# Side-chain swaps in a minibinder against the putative N-acetyltransferase YjaB

The starting design was a 68-residue minibinder that laid two helices against its target, the putative N-acetyltransferase YjaB from Alphaproteobacteria.

Target sequence: MNDTTSLIRAYQPEDIEPVMAVWAAANALAHPFLETVFVVEVERSIREDFLPISETYVLEDKDQVIGFIALIGNQIGGLFLDPACHRRGYGRALVDHAVTLKGPLKVEVFRENAIGRPFYEGCGFERIEDEFHAPSGQMNRKMAMPGA

Starting design: SEIEELLRQIMFTFQAMMDTLQKIKDVSDAGGGEEGEAERRRLRAILRRLLAEFRELRRQLKEARARQ

Computed backbone of the complex, before any changes:
């Protein structure tokens, strides 16, 4: 399946700009003024906090980074794909790769997330509990693969 | 660890902010009217609270990392 053009490998410092580009594309960060201030602060946190501390793997297709998964232990901290590359099994491939390295995984996703929640259910994650997230007013669904 | 827990909370707060932004976009695409404007104001207030939480968590992370 992935024997010609795609590859999953560990993040390297040289991947910083491609990773930030995927993150920006995945999150559609072309929003008005408020989003501009927000984007600067979040981008800085990804660069300075998350990438240095987390265990990150990138997916390349045709020598381009098109996705990444960031792990905090066996917790998925983030999973992002270039929107043009959805529905090619790449998200599942990143999750499967993380499983080979860390064993059963955990993830948190809003209960009402109509894209992420079904995706993780399809990967074998099961609901552990729902917790109210007061700042957003939404239920956070904590999920885990069996054995996690 | 304290660092890992703070990172988890920061990433979830980020996810919440992105979800809120998407809802603002969806309400805007659905059109105007007084109900649409009220919903956008509500969602923007939520976004500001999330940003404040994000900033506070980052401050705590910086302090925790400095102790290690």
């Amino acid at each position: 399946m992935n024997d010609t053009t795609s590859l999953i490998r560990a993040y390297q410092p040289e991947d910083i700009e491609p990773v930030m580009a995927v993150w920006a594309a995945a999150n559609a960060l072309a929003h008005p003024f408020l989003e501009t201030v927000f984007v600067v602060e979040v981008e800085r946190s990804i660069r300075e906090d998350f990438l240095p501390i987390s265990e990150t793997y990138v997916l390349e297709d045709k020598d381009q980074v098109i996705g990444f998964i960031a792990l905090i232990g066996n917790q998925i901290g983030g999973l992002f794909l270039d929107p043009a590359c959805h529905r090619r099994g790449y998200g599942r491939a990143l999750v499967d790769h993380a499983v080979t390295l860390k064993g059963p995984l955990k993830v948190e996703v809003f209960r009402e997330n109509a894209i992420g929640r079904p995706f993780y259910e399809g990967c074998g994650f099961e609901r552990i509990e729902d917790e109210f997230h007061a700042p957003s007013g939404q239920m956070n669904r904590k999920m885990a693969m069996p054995g996690a | 660890s304290e660092i890992e827990e703070l990172l988890r909370q920061i990433m979830f707060t980020f996810q919440a902010m992105m979800d809120t932004l998407q809802k603002i976009k969806d309400v805007s695409d659905a059109g105007g009217g007084e109900e649409g404007e009220a919903e956008r104001r509500r969602l923007r207030a939520i976004l500001r609270r999330l940003l404040a939480e994000f900033r506070e968590l980052r401050r705590q992370l910086k302090e925790a990392r400095a102790r290690q």

All structures and binding outcomes described here were computed, and none was measured.

On the binder's first helix, Leu7, Met11, Phe14, Met17 and Met18 covered a largely nonpolar target surface that included Phe38, Val42, Ile46, Phe50 and Ile72, while binder Phe12 lay against a strand bearing Glu108 and Phe110. The second helix set Phe54 against a target helix and paired Arg55, Arg58 and Arg65 with its acidic side chains. Each mutant was compared with the parent sequence, meaning the best design at that point.

## 1. Ile10→Leu

Ile10, on the binder's first helix, only grazed target Ser45. Provided leucine stood in its place, the binder's predicted hold tightened, and this mutant became the parent sequence. Leu10 rested against target Asp49. That contact may have helped, as may leucine's greater preference for a helix compared with β-branched isoleucine.

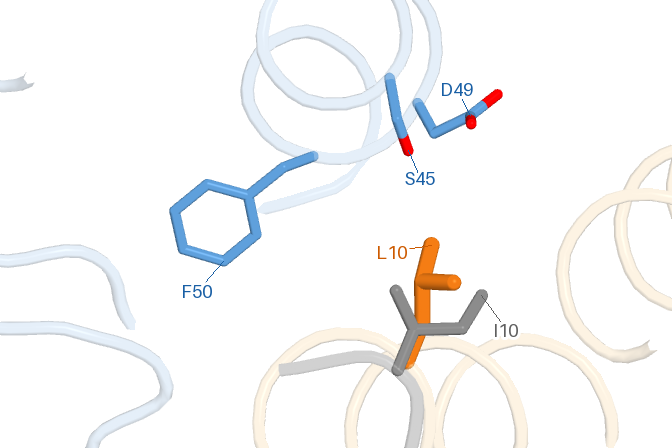
Ile10→Leu near target Ser45, Asp49 and Phe50, with the old side chain gray, the new one orange and target residues blue. Only one of the repeated predictions is pictured each time, with dashes for its possible hydrogen bonds; the description keeps to bonds found in a majority of the models.

## 2. Glu4→Leu/Asp19→Val

On the first helix, binder Glu4 touched target Ile72, and binder Asp19 hydrogen-bonded to target Gln138. In the presence of both swaps, modelled binding appeared unaffected, and the parent sequence was kept. Leu4 still met Ile72, while Val19 lay against target Phe110. New hydrogen bonds from binder Gln15 to the target backbone may have offset the one lost.

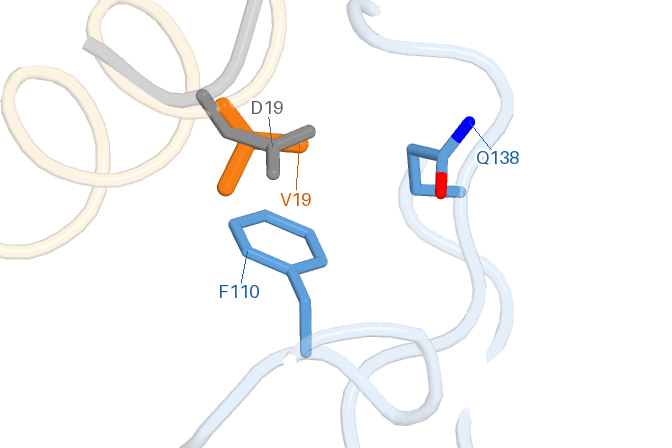
Asp19→Val beside target Phe110 and Gln138.

## 3. Lys62→Arg

Lys62, on the binder's second helix, had no lasting contact with the target. The computed interaction was undisturbed by the swap to arginine, which was not adopted. Arg62 formed salt bridges with target Glu48 and Asp49, but such pairs may barely repay the cost of displacing water.

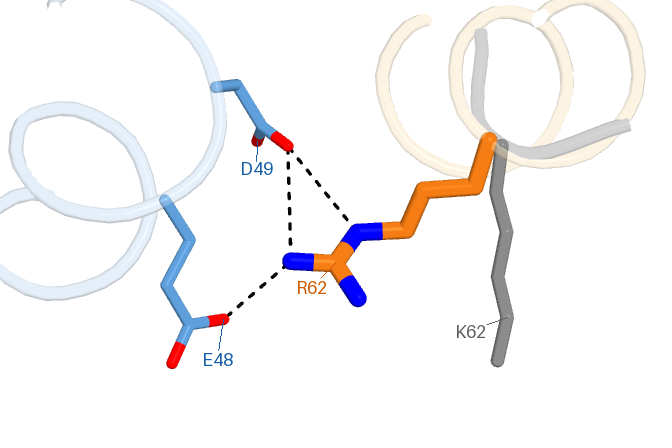
Lys62→Arg beside target Glu48 and Asp49.

## 4. Phe54→His

Binder Phe54 sat against target Val42 and Ser45. Under the histidine swap, the predicted interface became weaker, and the mutant was discarded. His54 only brushed Ser45, and the first helix lost contacts with target Ile53 and Phe80. A more polar ring was probably a poorer partner for valine.

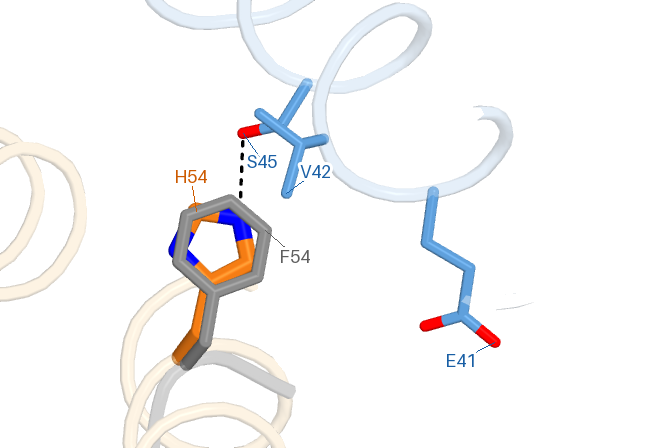
Phe54→His near target Glu41, Val42 and Ser45.

## 5. Phe54→Leu/Lys62→Arg

In the parent sequence, Phe54 met target Val42 and Ser45, whereas Lys62 had no stable partner. Provided both swaps were present, the predicted hold tightened greatly, and this mutant became the parent sequence.

Leu54 nestled against target Glu41 and Val42, and Arg62 bridged to target Glu48 and Asp49. Binder Phe14 exchanged target Trp23 for Ser45 and Ile46, while binder Met11 reached target Gly77. Because Arg62 alone had changed little, the gain pointed to Leu54, whose compact nonpolar side chain perhaps let the neighbouring helix settle better.

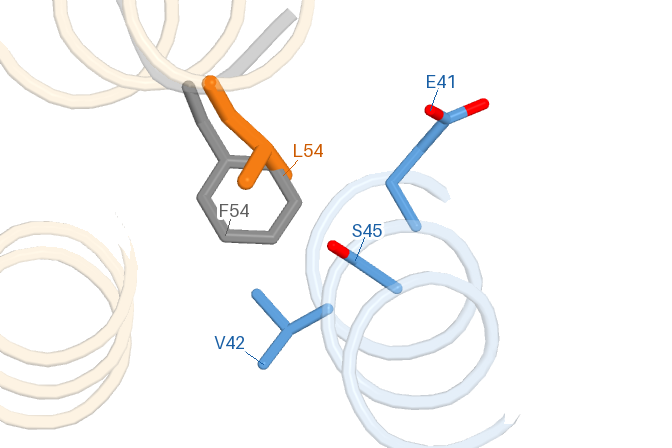
Phe54→Leu near target Glu41, Val42 and Ser45.

## 6. Asp19→Glu

Binder Asp19 touched target Phe110 and hydrogen-bonded to Gln138, close to the like charge of Glu112. In the presence of glutamate, computed binding appeared unchanged, so aspartate stayed. The longer side chain kept Phe110 and bonded to target Asn113 instead, apparently an even exchange.

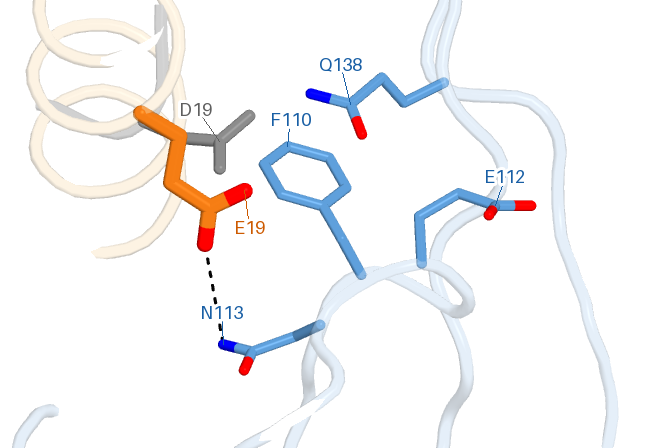
Asp19→Glu among target Phe110, Glu112, Asn113 and Gln138.

## 7. Arg44→Lys

Arg44, on the binder's second helix, formed a salt bridge with target Glu35. Lysine left the predicted interaction undisturbed and was not retained. Lys44 made no persistent contact, suggesting that the bridge had contributed little.

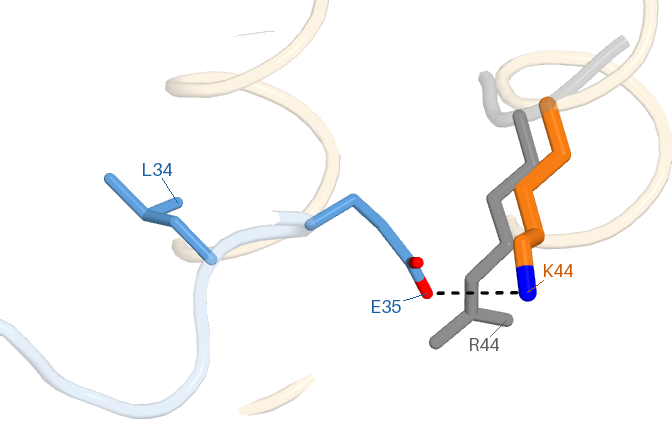
Binder Arg44→Lys near target Leu34 and Glu35.

## 8. Gln15→Ser/Arg48→Trp

Binder Gln15 skimmed target Glu108, Val109, Phe110 and Asn113, and binder Arg48 grazed target Phe38. Under these swaps, the modelled interface became neither stronger nor weaker, and the parent sequence stood. Ser15 just reached Phe110, while Trp48 leaned on Phe38. Either the added aromatic contact was worth little or the serine cancelled it.

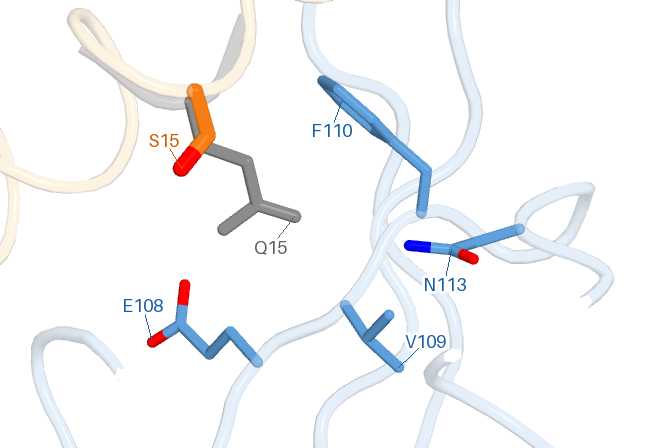
Gln15→Ser near target Glu108, Val109, Phe110 and Asn113.

## 9. Phe14→Trp/Gln15→Leu

Binder Phe14 lay against target Val42, Ser45 and Ile46, while its neighbour Gln15 lightly touched the region around target Phe110. With both swaps present, the predicted hold stayed level, and neither was kept. Trp14 added target Phe50 and a hydrogen bond to Ser45, and Leu15 met target Phe80. Binder Leu54 lost Val42, however, so the extra bulk may have traded one contact for another.

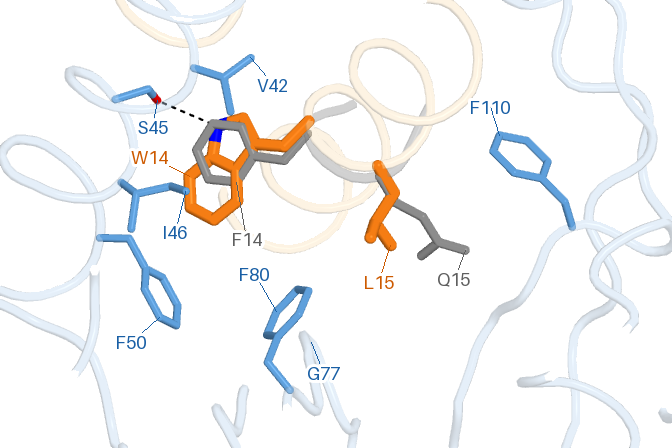
Phe14→Trp/Gln15→Leu among target residues including Val42, Ser45, Phe50 and Phe80.

## 10. Phe12→Arg

Binder Phe12 rested on target Glu108, Phe110, His133 and Asn140. In the presence of arginine, predicted binding appeared unaffected, and the parent sequence remained. Arg12 kept Phe110 and His133 and formed a salt bridge with Glu108. Binder Arg8 lost its own bridge to that glutamate, and binder Asp19 lost target Phe110 and Gln138, plausibly cancelling any benefit.

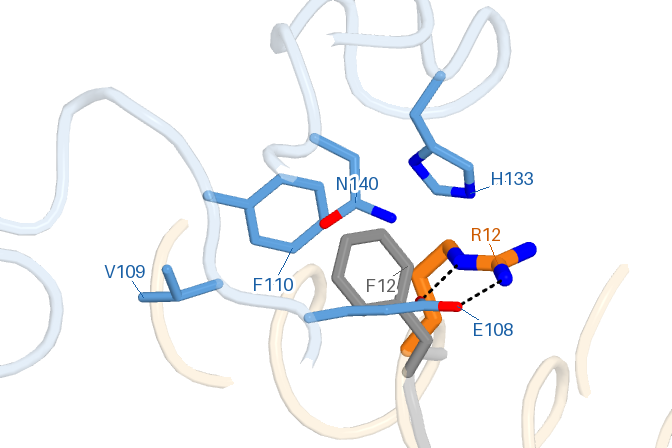
Phe12→Arg against target Glu108, Phe110, His133 and Asn140.

## 11. Leu10→Ile/Arg48→Trp

In this parent sequence, Leu10 only brushed target Ser45 and Asp49, and Arg48 grazed target Phe38. Due to the paired swaps, the computed interaction was undermined, and both were dropped. Ile10 skimmed Ser45 and Trp48 met Phe38, while binder Lys23 lost its salt bridge to target Glu112 and binder Arg8 approached the like charge of target Lys142. Mutants 1 and 8 made isoleucine the likelier cause.

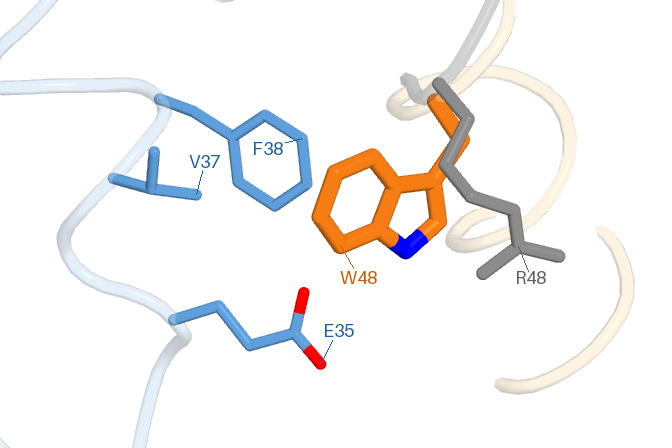
Arg48→Trp near target Glu35, Val37 and Phe38.

## 12. Arg44→Glu/Leu50→Asn

On the binder's second helix, Arg44 paired with target Glu35, and Leu50 covered target Pro135 and Ser136. Under these swaps, the predicted interface kept about the same strength, and the parent sequence was retained. Glu44 found no partner, while Asn50 stayed against Pro135 and hydrogen-bonded to its backbone, possibly compensating for lost packing.

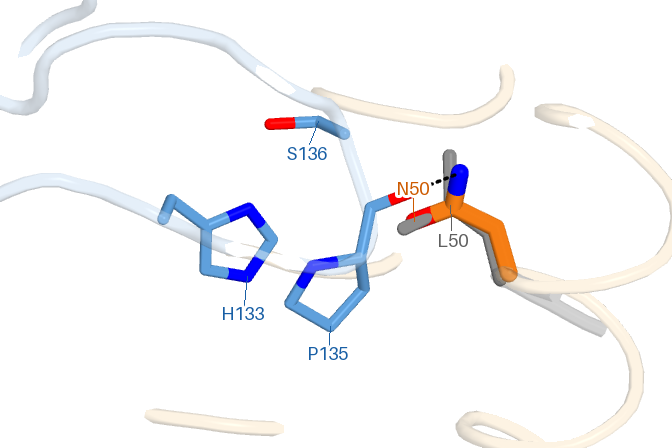
Leu50→Asn beside target His133, Pro135 and Ser136.

## 13. Leu10→Ile/Leu54→Phe

Binder Leu10 lightly touched target Ser45 and Asp49, and binder Leu54 sat against target Glu41 and Val42. With both starting residues restored, the predicted hold loosened greatly, and the leucines were kept. Ile10 grazed Ser45, and Phe54 returned to Val42 and Ser45. Binder Phe14 left target Ser45 and Ile46 for Trp23 and Phe80, supporting the inference that position 54 influenced how the first helix sat.

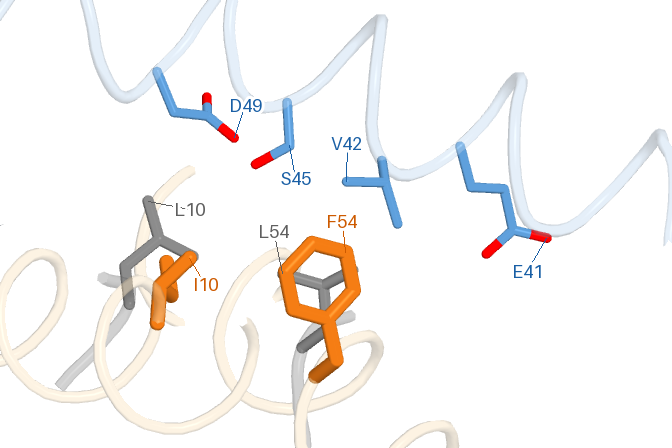
Leu10→Ile/Leu54→Phe near target Glu41, Val42, Ser45 and Asp49.

## 14. Phe12→Arg/Ala16→Gly

Binder Phe12 and Ala16 both touched target Phe110, with Phe12 also meeting target Glu108, His133 and Asn140. In the presence of these swaps, modelled binding appeared unaltered, and neither was carried forward. Arg12 again bridged to Glu108, while Gly16 scarcely reached target Phe110 and Ser136. The alanine methyl group seemed dispensable, at least alongside Arg12.

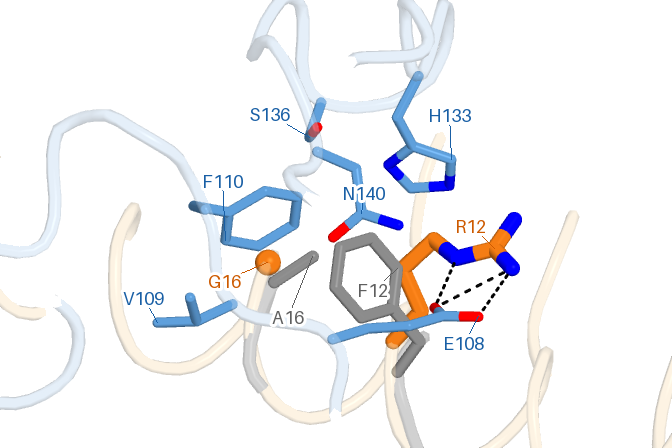
Phe12→Arg/Ala16→Gly near target Glu108, Phe110, His133 and Ser136.

## 15. Phe12→Lys/Lys25→Asp

Binder Phe12 occupied the patch around target Phe110, whereas Lys25, farther along the first helix, had no regular contact. The predicted interaction was undisturbed by the pair, so the parent sequence stayed. Lys12 bridged to target Glu108 and retained Phe110, His133 and Asn140, while Asp25 touched target His31. Lysine's methylene chain probably replaced some of the ring's packing.

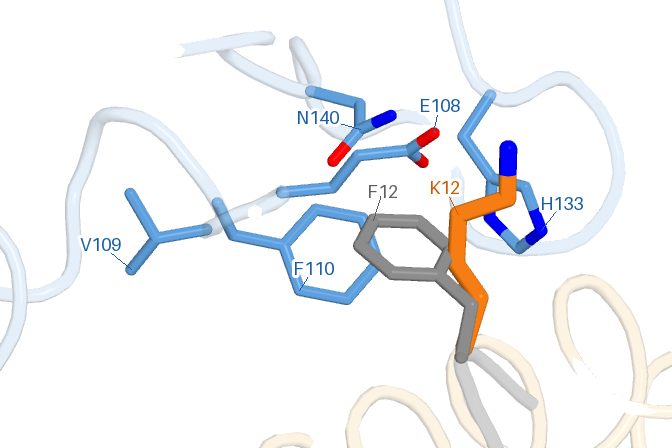
Phe12→Lys against target Glu108, Phe110, His133 and Asn140.

## 16. Gln22→Asn/Arg49→Lys

Binder Gln22 grazed target Asn27 and Ala28, and binder Arg49 skimmed target Ala134 and Pro135. Under these swaps, the computed interface became neither stronger nor weaker, and they were set aside. Asn22 brushed the same pair and Lys49 only Pro135, consistent with both positions being peripheral.

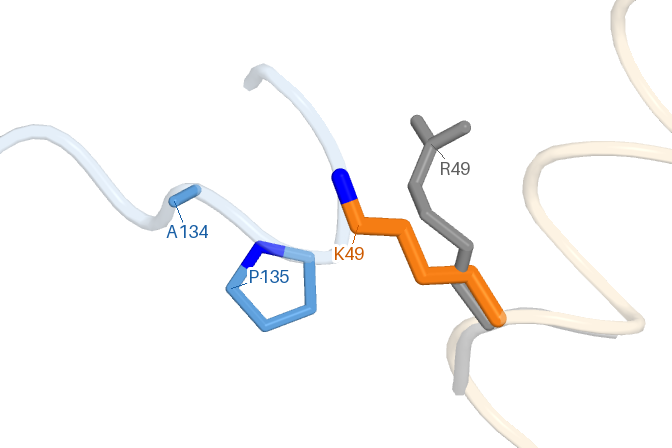
Arg49→Lys near target Ala134 and Pro135.

## 17. Leu54→Arg/Arg65→Ala

Binder Leu54 contacted target Glu41 and Val42, and binder Arg65 lay against target Ile53. Due to the two swaps, the predicted interaction was severely undermined, and the mutant was rejected. The binder shifted on the target, and Ala65 made no lasting contact. Arg54 bonded to target Ser45 and Asp49 but came near the positive charge of target Arg44, while binder Leu7 and Phe14 lost target Phe50 and Val42, respectively. Repulsion and disrupted packing may have outweighed the new bonds, although the swaps' effects could not be separated.

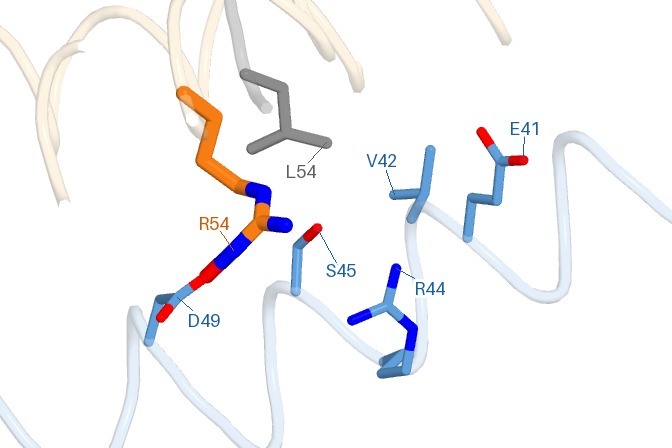
Leu54→Arg among target Glu41, Val42, Arg44, Ser45 and Asp49.

## 18. Phe14→Met

Binder Phe14 rested against target Val42, Ser45 and Ile46. With methionine present, the predicted hold remained steady, and phenylalanine was kept. Met14 reached the same residues, suggesting that the site needed nonpolar bulk more than an aromatic ring.

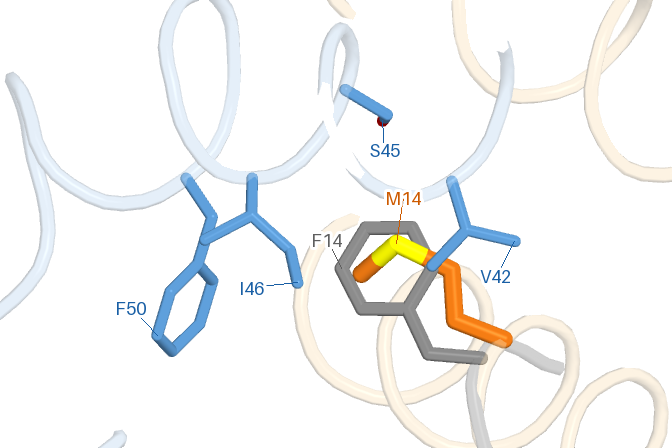
Phe14→Met beside target Val42, Ser45, Ile46 and Phe50.

## 19. Leu10→Ile/Leu54→Tyr

Binder Leu10 brushed target Ser45 and Asp49, while binder Leu54 met target Glu41 and Val42. In the presence of both swaps, modelled binding appeared greatly diminished, and the parent sequence was retained. Ile10 had no stable contact, and Tyr54 hydrogen-bonded to Ser45 without keeping either of leucine's partners. Binder Met18 also lost Val42, and binder Leu51 lost Glu41. The ring probably fitted poorly, though isoleucine may have shared the cost.

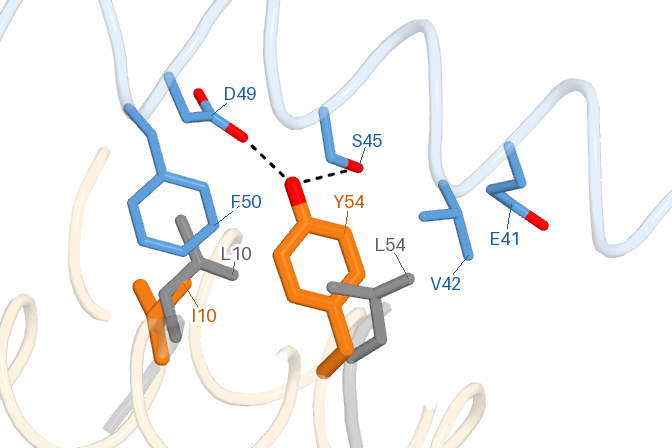
Leu10→Ile/Leu54→Tyr near target Glu41, Val42, Ser45 and Asp49.

## The resulting design and the target's preferences

The best design was mutant 5, which carried Ile10→Leu/Phe54→Leu/Lys62→Arg. It had a confidently modelled interface and was predicted to bind far better than the starting design.

Final sequence: SEIEELLRQLMFTFQAMMDTLQKIKDVSDAGGGEEGEAERRRLRAILRRLLAELRELRRQLREARARQ

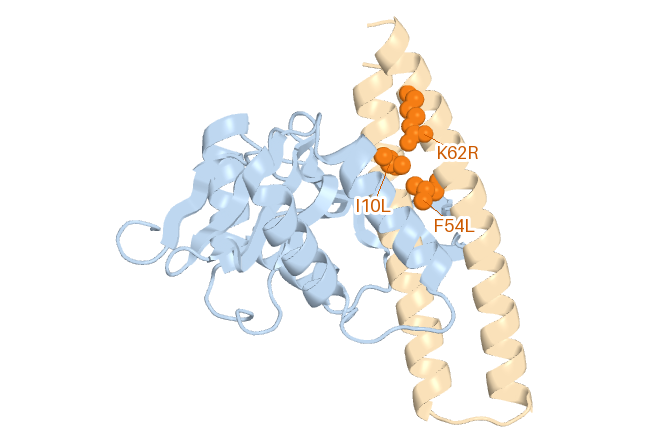
The whole final complex, with the target pale blue, the binder pale orange and side chains that differ from the start as orange spheres.

The predictions favored a nonpolar binder face bordered by positive charge. Binder Leu7, Met11, Phe14, Met17, Met18, Leu21, Leu47, Leu51 and Leu54 covered the target surface around Phe38, Val42, Ile46 and Phe50, although only positions 14 and 54 among these were varied. Binder Arg55, Arg58 and Arg62 paired with the acidic row of target Glu41, Glu48 and Asp49, though Arg62 brought no clear gain alone.

The clearest predicted preferences were for leucine at binder position 54, against target Glu41 and Val42, and for leucine over isoleucine at position 10, where the sparse contacts did not fully explain the difference. Position 14 accepted phenylalanine, methionine or, alongside Leu15, tryptophan. Position 12 accepted a ring or a long basic side chain lying across target Phe110 beside Glu108.

The predictions argued against isoleucine at binder position 10 and against phenylalanine or histidine at 54, and probably tyrosine or arginine there too. Extra hydrogen bonds and salt bridges repeatedly failed to improve computed binding, which appeared to depend more on how well the nonpolar side chains fitted the target helix.